Substitutions in a minibinder against a RimI-like acetylase

The starting design is a 64-residue minibinder that lies against a ribosomal protein S18 acetylase RimI-like enzyme from Hyphomicrobiales, mainly through its first helix, with support from helix 3 and loop residues. All structures here are computed, as is every verdict on whether a substitution strengthens, weakens or preserves binding; nothing is measured.

Target sequence: MPTLNRERGAEVEQNSQIGPAGPDDFPAIRALCNGFLDWCRSRYGENAWFVDRYYTPEQWASLLNSLPRIHAAPDGEILVARLDGKVVGCVMMQRIDKHTCEMKRMFIGPEGRGLGLGRRLAETLVRVAAERGYTTMRLDTGRNHDEALRLYRSLGFMEITPYYEAPPELRNHLVFMEASLAA

Starting binder sequence: MSIREQIRDLRAAMFRFAHDTGFPGVFDDDGLDAVDDDDDVDPDTKALFRKYRAKLRELLRQLA

Backbone model:
């Protein structure tokens, strides 16, 4: 029955959706954050000690419990990417000052990779930030995160000097970037 | 690691955590008292800020 295969193919096609996080999303968001931390450890190999030194279990737990406060709308935002209703990625906004915000915690889980969801999350957050009246967005990312760096450059982010104090060992592994939100 | 190096590293970690949690000025003036009085801040975050300041003060005492 030819029509059944076409209908089944359309029903299996993934419907992805980007939108604000709700309270029920935080277990999945915390899992994404933990997965990112593990990914960092694997990526830095023998240099992973600096990850453990600057992300102690107590600091990490405190940070994860604080996400709803840190990124609360309207000054902040938490966006999730859903694939067939399952949270597979996130990105967050944090206020720096009246005109400047920060993109933080862009995490895509294994099930969300290769689908352009990182770009969609970043583009959506940039739009939200502009609608909230921010004129500048900043971020930091790992110097060895080539895919993220290419994405951010394609969105108009340019490398800048650090905008917060970081330990020298961590700073050497980070790139700080900024984009104008005007237009 | 020297006391000066420990102070440098501790200060950097303190300020990174303060930035990440949304309280970049928490270690200035009365910033800790303001955070302690904010019921929206979780107790573990408050305790960590005070732990960091206490450790910094102890290291500074050893240097003097």
């Amino acid at each position: 029955m030819p029509t059944l295969n076409r209908e089944r193919g359309a029903e299996v096609e993934q419907n992805s959706q980007i939108g604000p996080a709700g309270p029920d999303d935080f277990p999945a968001i915390r899992a994404l954050c933990n997965g990112f931390l593990d990914w960092c450890r694997s990526r830095y190999g023998e240099n992973a000690w600096f990850v453990d030194r600057y992300y102690t279990p107590e600091q990490w737990a405190s940070l994860l419990n604080s996400l709803p406060r840190i990124h609360a709308a309207p000054d902040g935002e938490i966006l999730v990417a859903r694939l067939d209703g399952k949270v597979v990625g996130c990105v967050m906004m944090q206020r720096i000052d009246k005109h400047t915000c920060e993109m933080k915690r862009m995490f895509i889980g294994p099930e969300g990779r290769g689908l352009g969801l990182g770009r969609r999350l970043a583009e959506t957050l940039v739009r939200v930030a502009a609608e909230r009246g921010y004129t500048t967005m900043r971020l930091d990312t790992g110097r060895n995160h080539d895919e993220a760096l290419r994405l951010y450059r394609s969105l108009g982010f340019m490398e800048i000097t650090p905008y917060y104090e970081a330990p020298p060992e961590l700073r050497n592994h980070l790139v700080f970037m900024e984009a104008s939100l005007a237009a | 690691m020297s006391i000066r190096e420990q102070i440098r590293d501790l200060r950097a970690a303190m300020f990174r955590f303060a930035h990440d949690t949304g309280f970049p000025g928490v270690f200035d003036d009365d910033g800790l008292d303001a955070v302690d009085d904010d019921d929206d801040v979780d107790p573990d975050t408050k305790a960590l800020f005070r732990k960091y300041r206490a450790k910094l003060r102890e290291l500074l005492r050893q240097l003097a």

Along binder helix 1, D9 forms a salt bridge with target R53, while A12, F15, R16 and F17 rest on target P167, E165, Y54 and Q59, respectively. Binder H19 hydrogen-bonds to target Q94 and E102, D20 engages target K104 and R105, and T21 reaches target R69. From helix 3, binder T45, L48 and Y52 meet the target helix that carries E58, Q59, S62 and S66. Each variant is made from the best design so far, called the reference, and compared with it.

G22->R replaces a binder loop glycine that only grazes target Q94. The variant is predicted to behave as a weaker binder. It yields no reliable pose, so the arginine has no contacts to interpret. Glycine takes little room and allows unusual backbone angles, and either property may matter just past the end of helix 1. The starting design remains the reference.

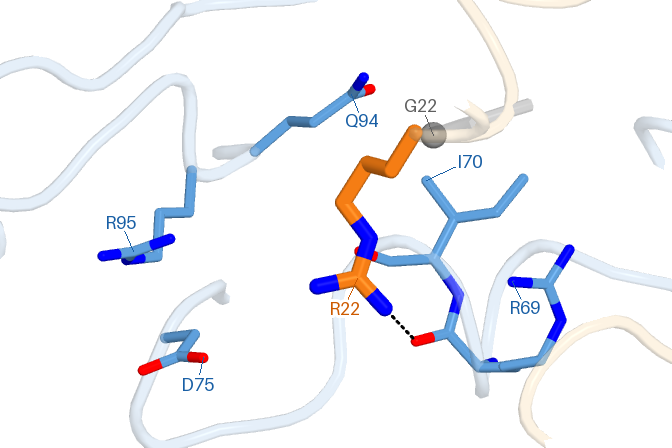
Binder G22->R, with the old residue in gray, the new one in orange, and target R69, I70, D75, Q94 and R95 in blue. The close-ups each come from a single predicted structure, whose polar contacts are dashed; only those that persist from model to model count as bonds in the text.

L48->Q changes a leucine in binder helix 3 that leans on target E58. The predicted change in binding is essentially none. The glutamine makes no lasting contact with the target, and the binder sits in a different pose, so the tie says little about what leucine contributes in the original one. The substitution is not kept.

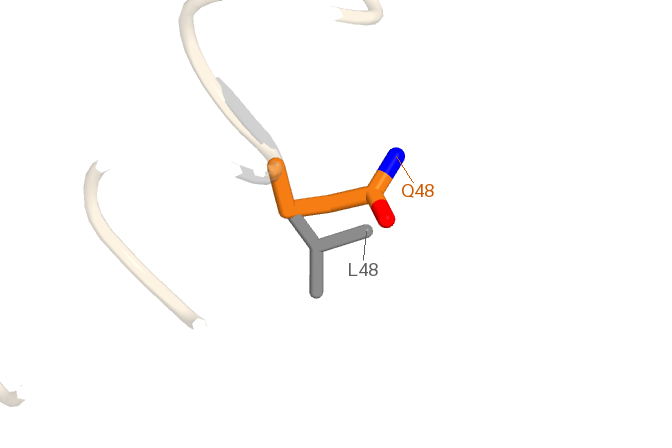
Binder L48->Q, with the old binder laid onto the new pose and no target residue near enough to draw.

R16->M replaces an arginine in binder helix 1 that lies against target Y54 and hydrogen-bonds to its backbone. Where this substitution is made, predicted affinity climbs. Methionine gives up the hydrogen bond but keeps Y54 and adds target P167 and L170, while binder F17 loses touch with target S62. The aromatic and aliphatic groups around position 16 probably suit a flexible nonpolar side chain better than a charged one. This variant becomes the reference.

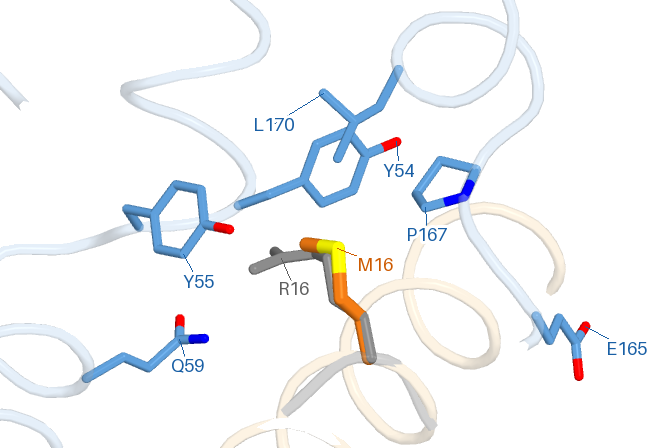
Binder R16->M among target Y54, Y55, Q59, E165, P167 and L170.

T21->M alters the end of binder helix 1, where threonine makes a backbone hydrogen bond to target R69. The change greatly increases the binder's predicted affinity. Methionine preserves that bond and settles against target S62 and L63. Elsewhere, binder A12 gains target E165 and P24 gains target I96, while binder F23 leaves target R69 and D42 loses its hydrogen bond to target S66. The longer side chain likely covers nonpolar surface that threonine cannot reach. The reference now carries M16 and M21.

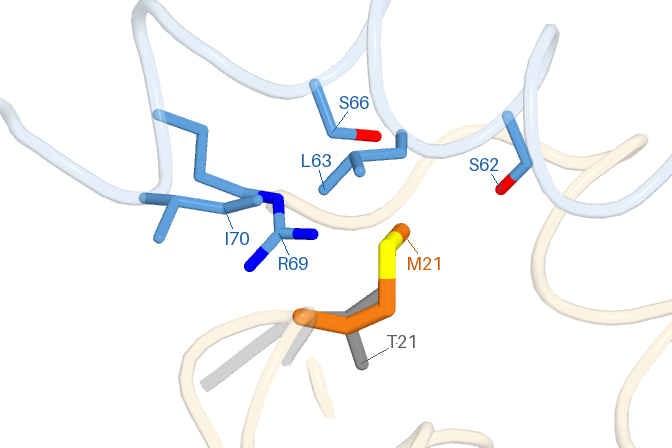
Binder T21->M beside target S62, L63, S66, R69 and I70.

F15->R exchanges a phenylalanine in binder helix 1 that rests on target E165. If this substitution is made, predicted binding stays put. Arginine still lies against E165 and adds a salt bridge to it. Among other shifts, binder D40 meets target R69, and binder D20 loses the salt bridge to target R105 that it has in the current reference. Gains and losses may cancel, and F15 stays.

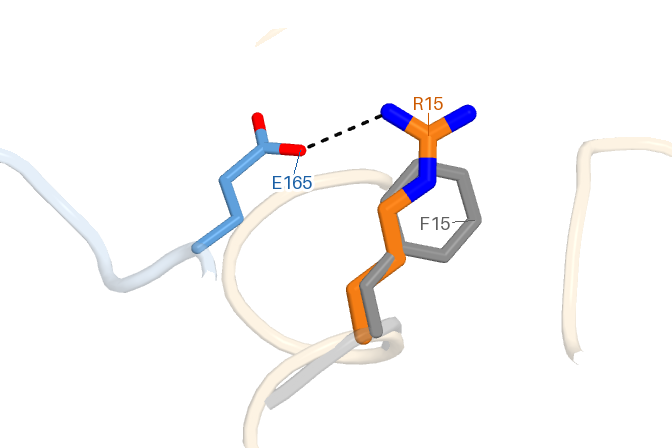
Binder F15->R next to target E165.

M16->E puts an acid in binder helix 1, where methionine now touches target Y54, Y164, A166, P167 and L170. Taken on its own, it appears to disfavor binding in the model. Glutamate holds on to Y164, A166 and L170 but loses Y54 and P167. A carboxylate is costly to strip of water, and as methionine also outperforms arginine here, the patch seems to prefer an uncharged, greasy partner. M16 is retained.

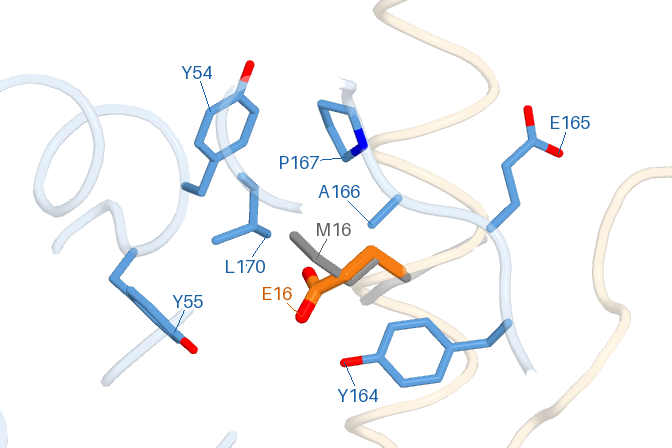
Binder M16->E with target Y54, Y164, A166, P167 and L170 among the surrounding residues.

G22->F places an aromatic ring in the binder loop, where glycine lightly brushes target I70 and Q94. The variant is predicted to behave as a severely compromised binder. No dependable pose emerges, so contacts cannot explain the result. Crowding or strain in the turn is plausible, given that arginine also fares poorly. The reference is unchanged.

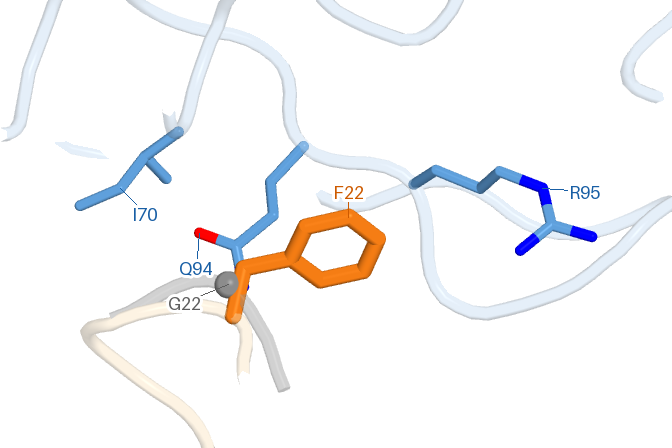
Binder G22->F near target I70, Q94 and R95.

D20->Y replaces the aspartate in binder helix 1 that forms salt bridges with target K104 and R105 and a backbone hydrogen bond to R105. The computed change in binding is a large decrease. The binder can no longer be placed on the target with any certainty. A likely cause is that tyrosine removes the negative charge facing these basic residues and adds a bulky ring. D20 stays.

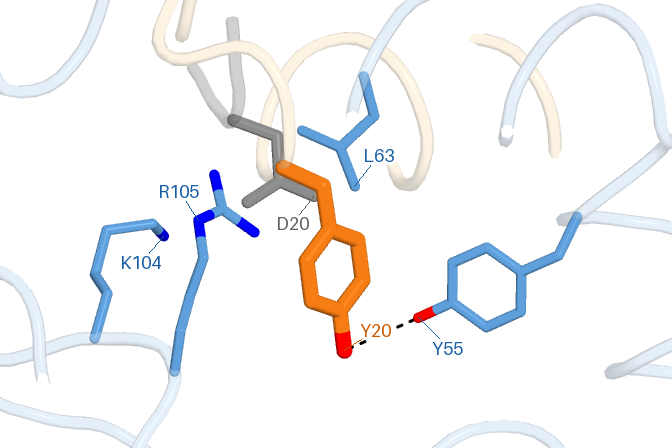
Binder D20->Y with target Y55, L63, K104 and R105.

L48->N returns to binder helix 3, where leucine now contacts target E58 and Q59. With asparagine here, modelled affinity slips. The new side chain keeps Q59 but not E58, and binder D42 regains its hydrogen bond to target S66. The small amide may cover this stretch of helix less well. Polarity alone is a doubtful explanation, since glutamine is tolerated, albeit in an earlier reference and another pose. The reference keeps L48.

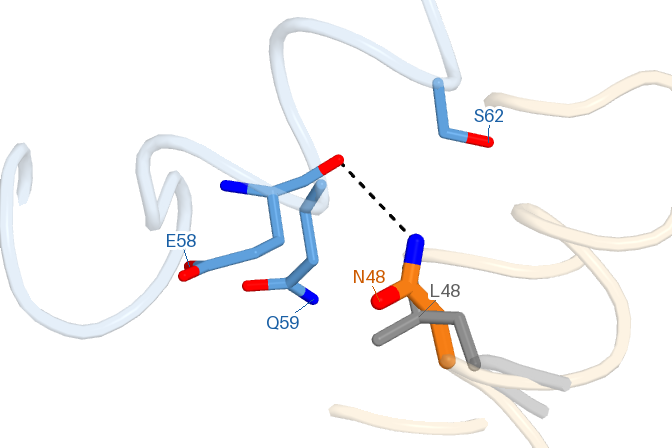
Binder L48->N opposite target E58, Q59 and S62.

G22->D introduces a short acid at the binder loop glycine that skims target I70 and Q94. The change decreases the binder's expected affinity. Aspartate rests on target I70, and binder M21 and F23 gain target S66 and R69, respectively. However, binder D20 loses its backbone hydrogen bond to target R105, H19 no longer presses on target E102, and P24 leaves target I96. Basic, aromatic and acidic replacements all do worse, which suggests that a side chain here disturbs the seating of the helix end. Glycine stays.

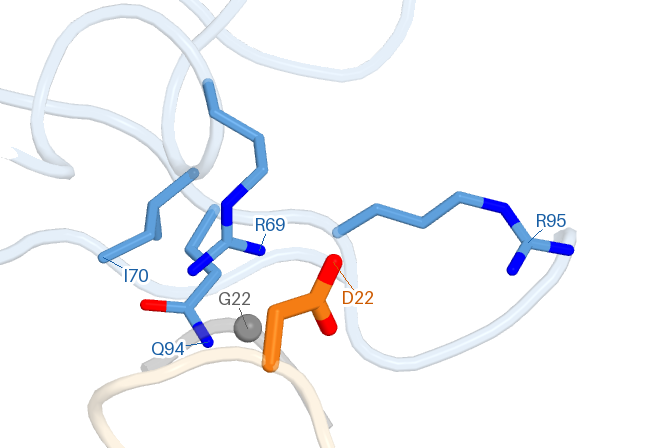
Binder G22->D among target R69, I70, Q94 and R95.

A13->T enlarges an alanine in binder helix 1 that touches target Y54. If threonine takes its place, predicted binding goes up. It sits against the same tyrosine, and binder A12 loses target E165, so the contacts do not account for the gain. The branched side chain may simply fit the ring more snugly. T13 joins M16 and M21 in the reference.

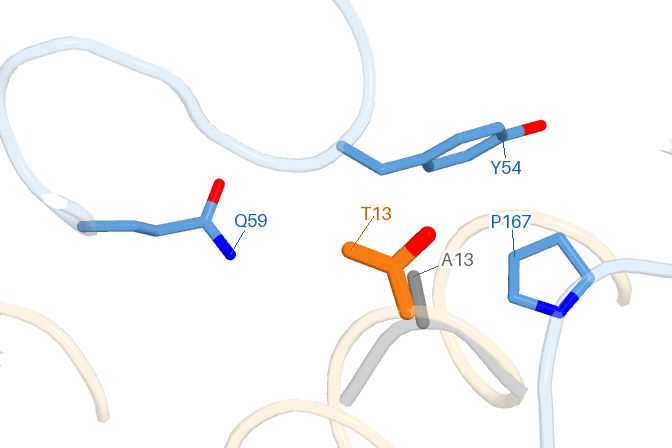
Binder A13->T beside target Y54, Q59 and P167.

D20->E lengthens the acid in binder helix 1 that pairs with target K104 and R105. By itself, the substitution appears neutral for predicted binding. Glutamate reproduces the salt bridges and the backbone hydrogen bond to R105, and binder A12 recovers target E165. The long, flexible basic side chains can probably adjust to the extra methylene while the charge is preserved. The reference retains D20.

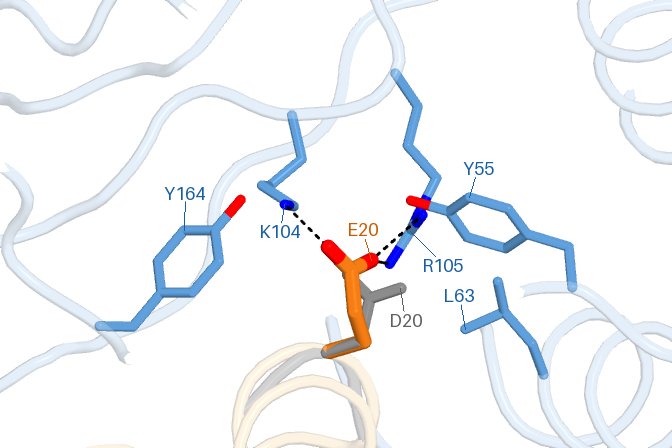
Binder D20->E with target Y55, L63, K104, R105 and Y164.

F23->V shrinks a binder loop residue that makes only glancing contact with target R69. The variant behaves as a poorer binder in the prediction. Valine finds no stable partner on the target. Binder H19, P24 and V41 lose their packing against target E102, I96 and R69, respectively, although binder D9 and A12 gain packing against target Y54 and E165. The ring may act indirectly, by shaping the loop that positions its neighbors. F23 is kept.

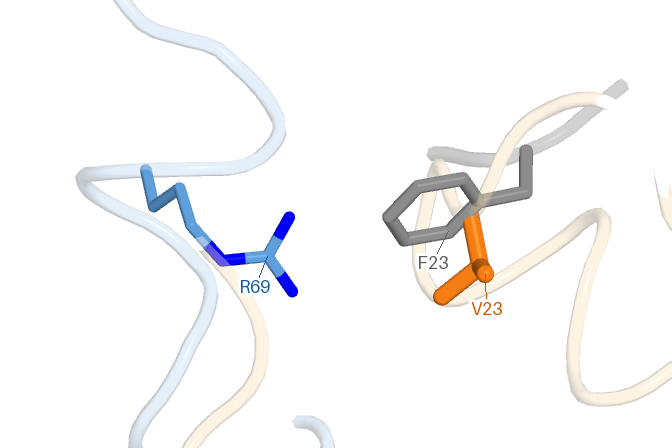
Binder F23->V near target R69.

D42->E extends a binder loop aspartate that scarcely reaches target S66. Where this substitution is made, predicted affinity is preserved. Glutamate lies against target S66 and R69, with a hydrogen bond to the serine and a salt bridge to the arginine. Binder T45 also bonds to target S66, while binder T13 loses target Y54. That loss, or the cost of ordering a longer polar side chain, may offset the new bonds. The substitution is not carried forward.

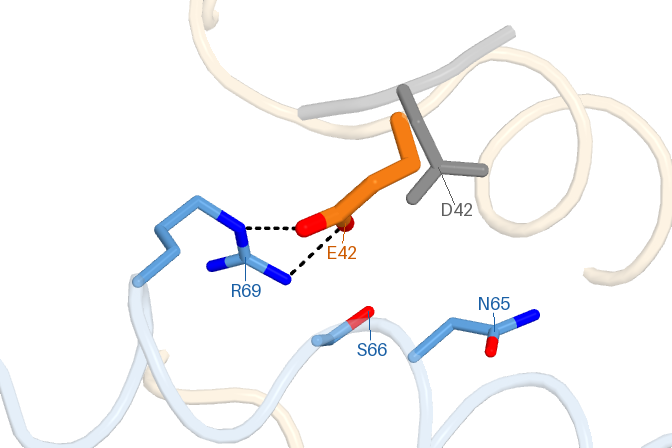
Binder D42->E beside target N65, S66 and R69.

D20->H swaps the binder aspartate salt-bridged to target K104 and R105 for a mostly neutral ring. With this substitution, computed affinity drops. Histidine hydrogen-bonds to K104, keeps the backbone bond to R105 and touches target Y164, but the salt bridges are gone. Binder T13 also loses target Y54, while binder A12 gains target E165. Since glutamate is tolerated and tyrosine is very costly, negative charge is probably what this site rewards. D20 remains.

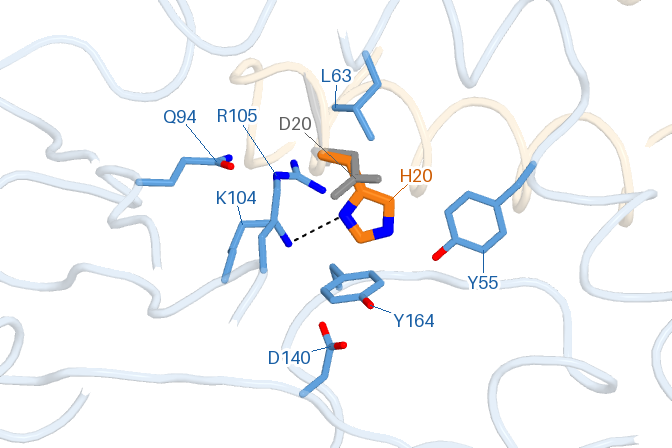
Binder D20->H with target Q94, K104, R105, D140 and Y164 among the surrounding residues.

The best design overall carries A13->T, R16->M and T21->M. It is predicted to bind far better than the starting design, and its interface is modelled with confidence.

Final binder sequence: MSIREQIRDLRATMFMFAHDMGFPGVFDDDGLDAVDDDDDVDPDTKALFRKYRAKLRELLRQLA

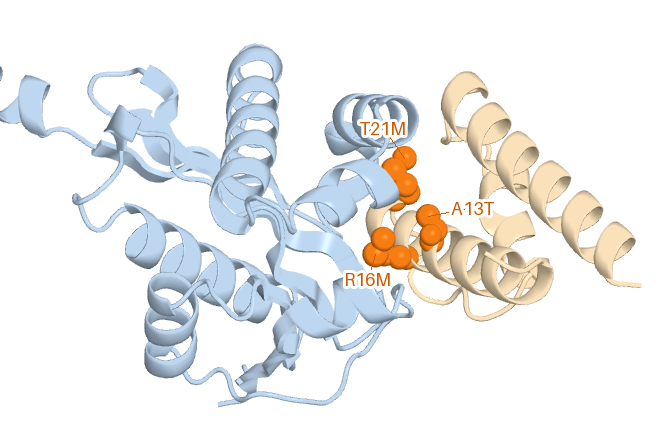
The final complex, with the target in pale blue, the binder in pale orange, and the side chains that differ from the start as orange spheres.

Against this target, the predictions favor a binder whose first helix combines nonpolar packing with an acidic anchor. Methionine suits binder position 16, against target Y54, Y164, A166, P167 and L170. It also suits position 21, where it gives the largest predicted gain and ends up against target S62, L63, S66 and I70. Threonine is preferred to alanine at position 13, beside target Y54. Position 20 calls for aspartate or glutamate facing target K104 and R105. Binder D9, H19, T45, K51 and Y52 supply further polar contacts, though their importance is untested.

The predictions also favor keeping binder G22 and F23, little as they touch the target, and leucine over asparagine at position 48. They argue against a charge at 16, a neutral ring at 20, a side chain at 22 and trimming 23 to valine. Added salt bridges from positions 15 and 42 are tolerated but bring no predicted gain in binding.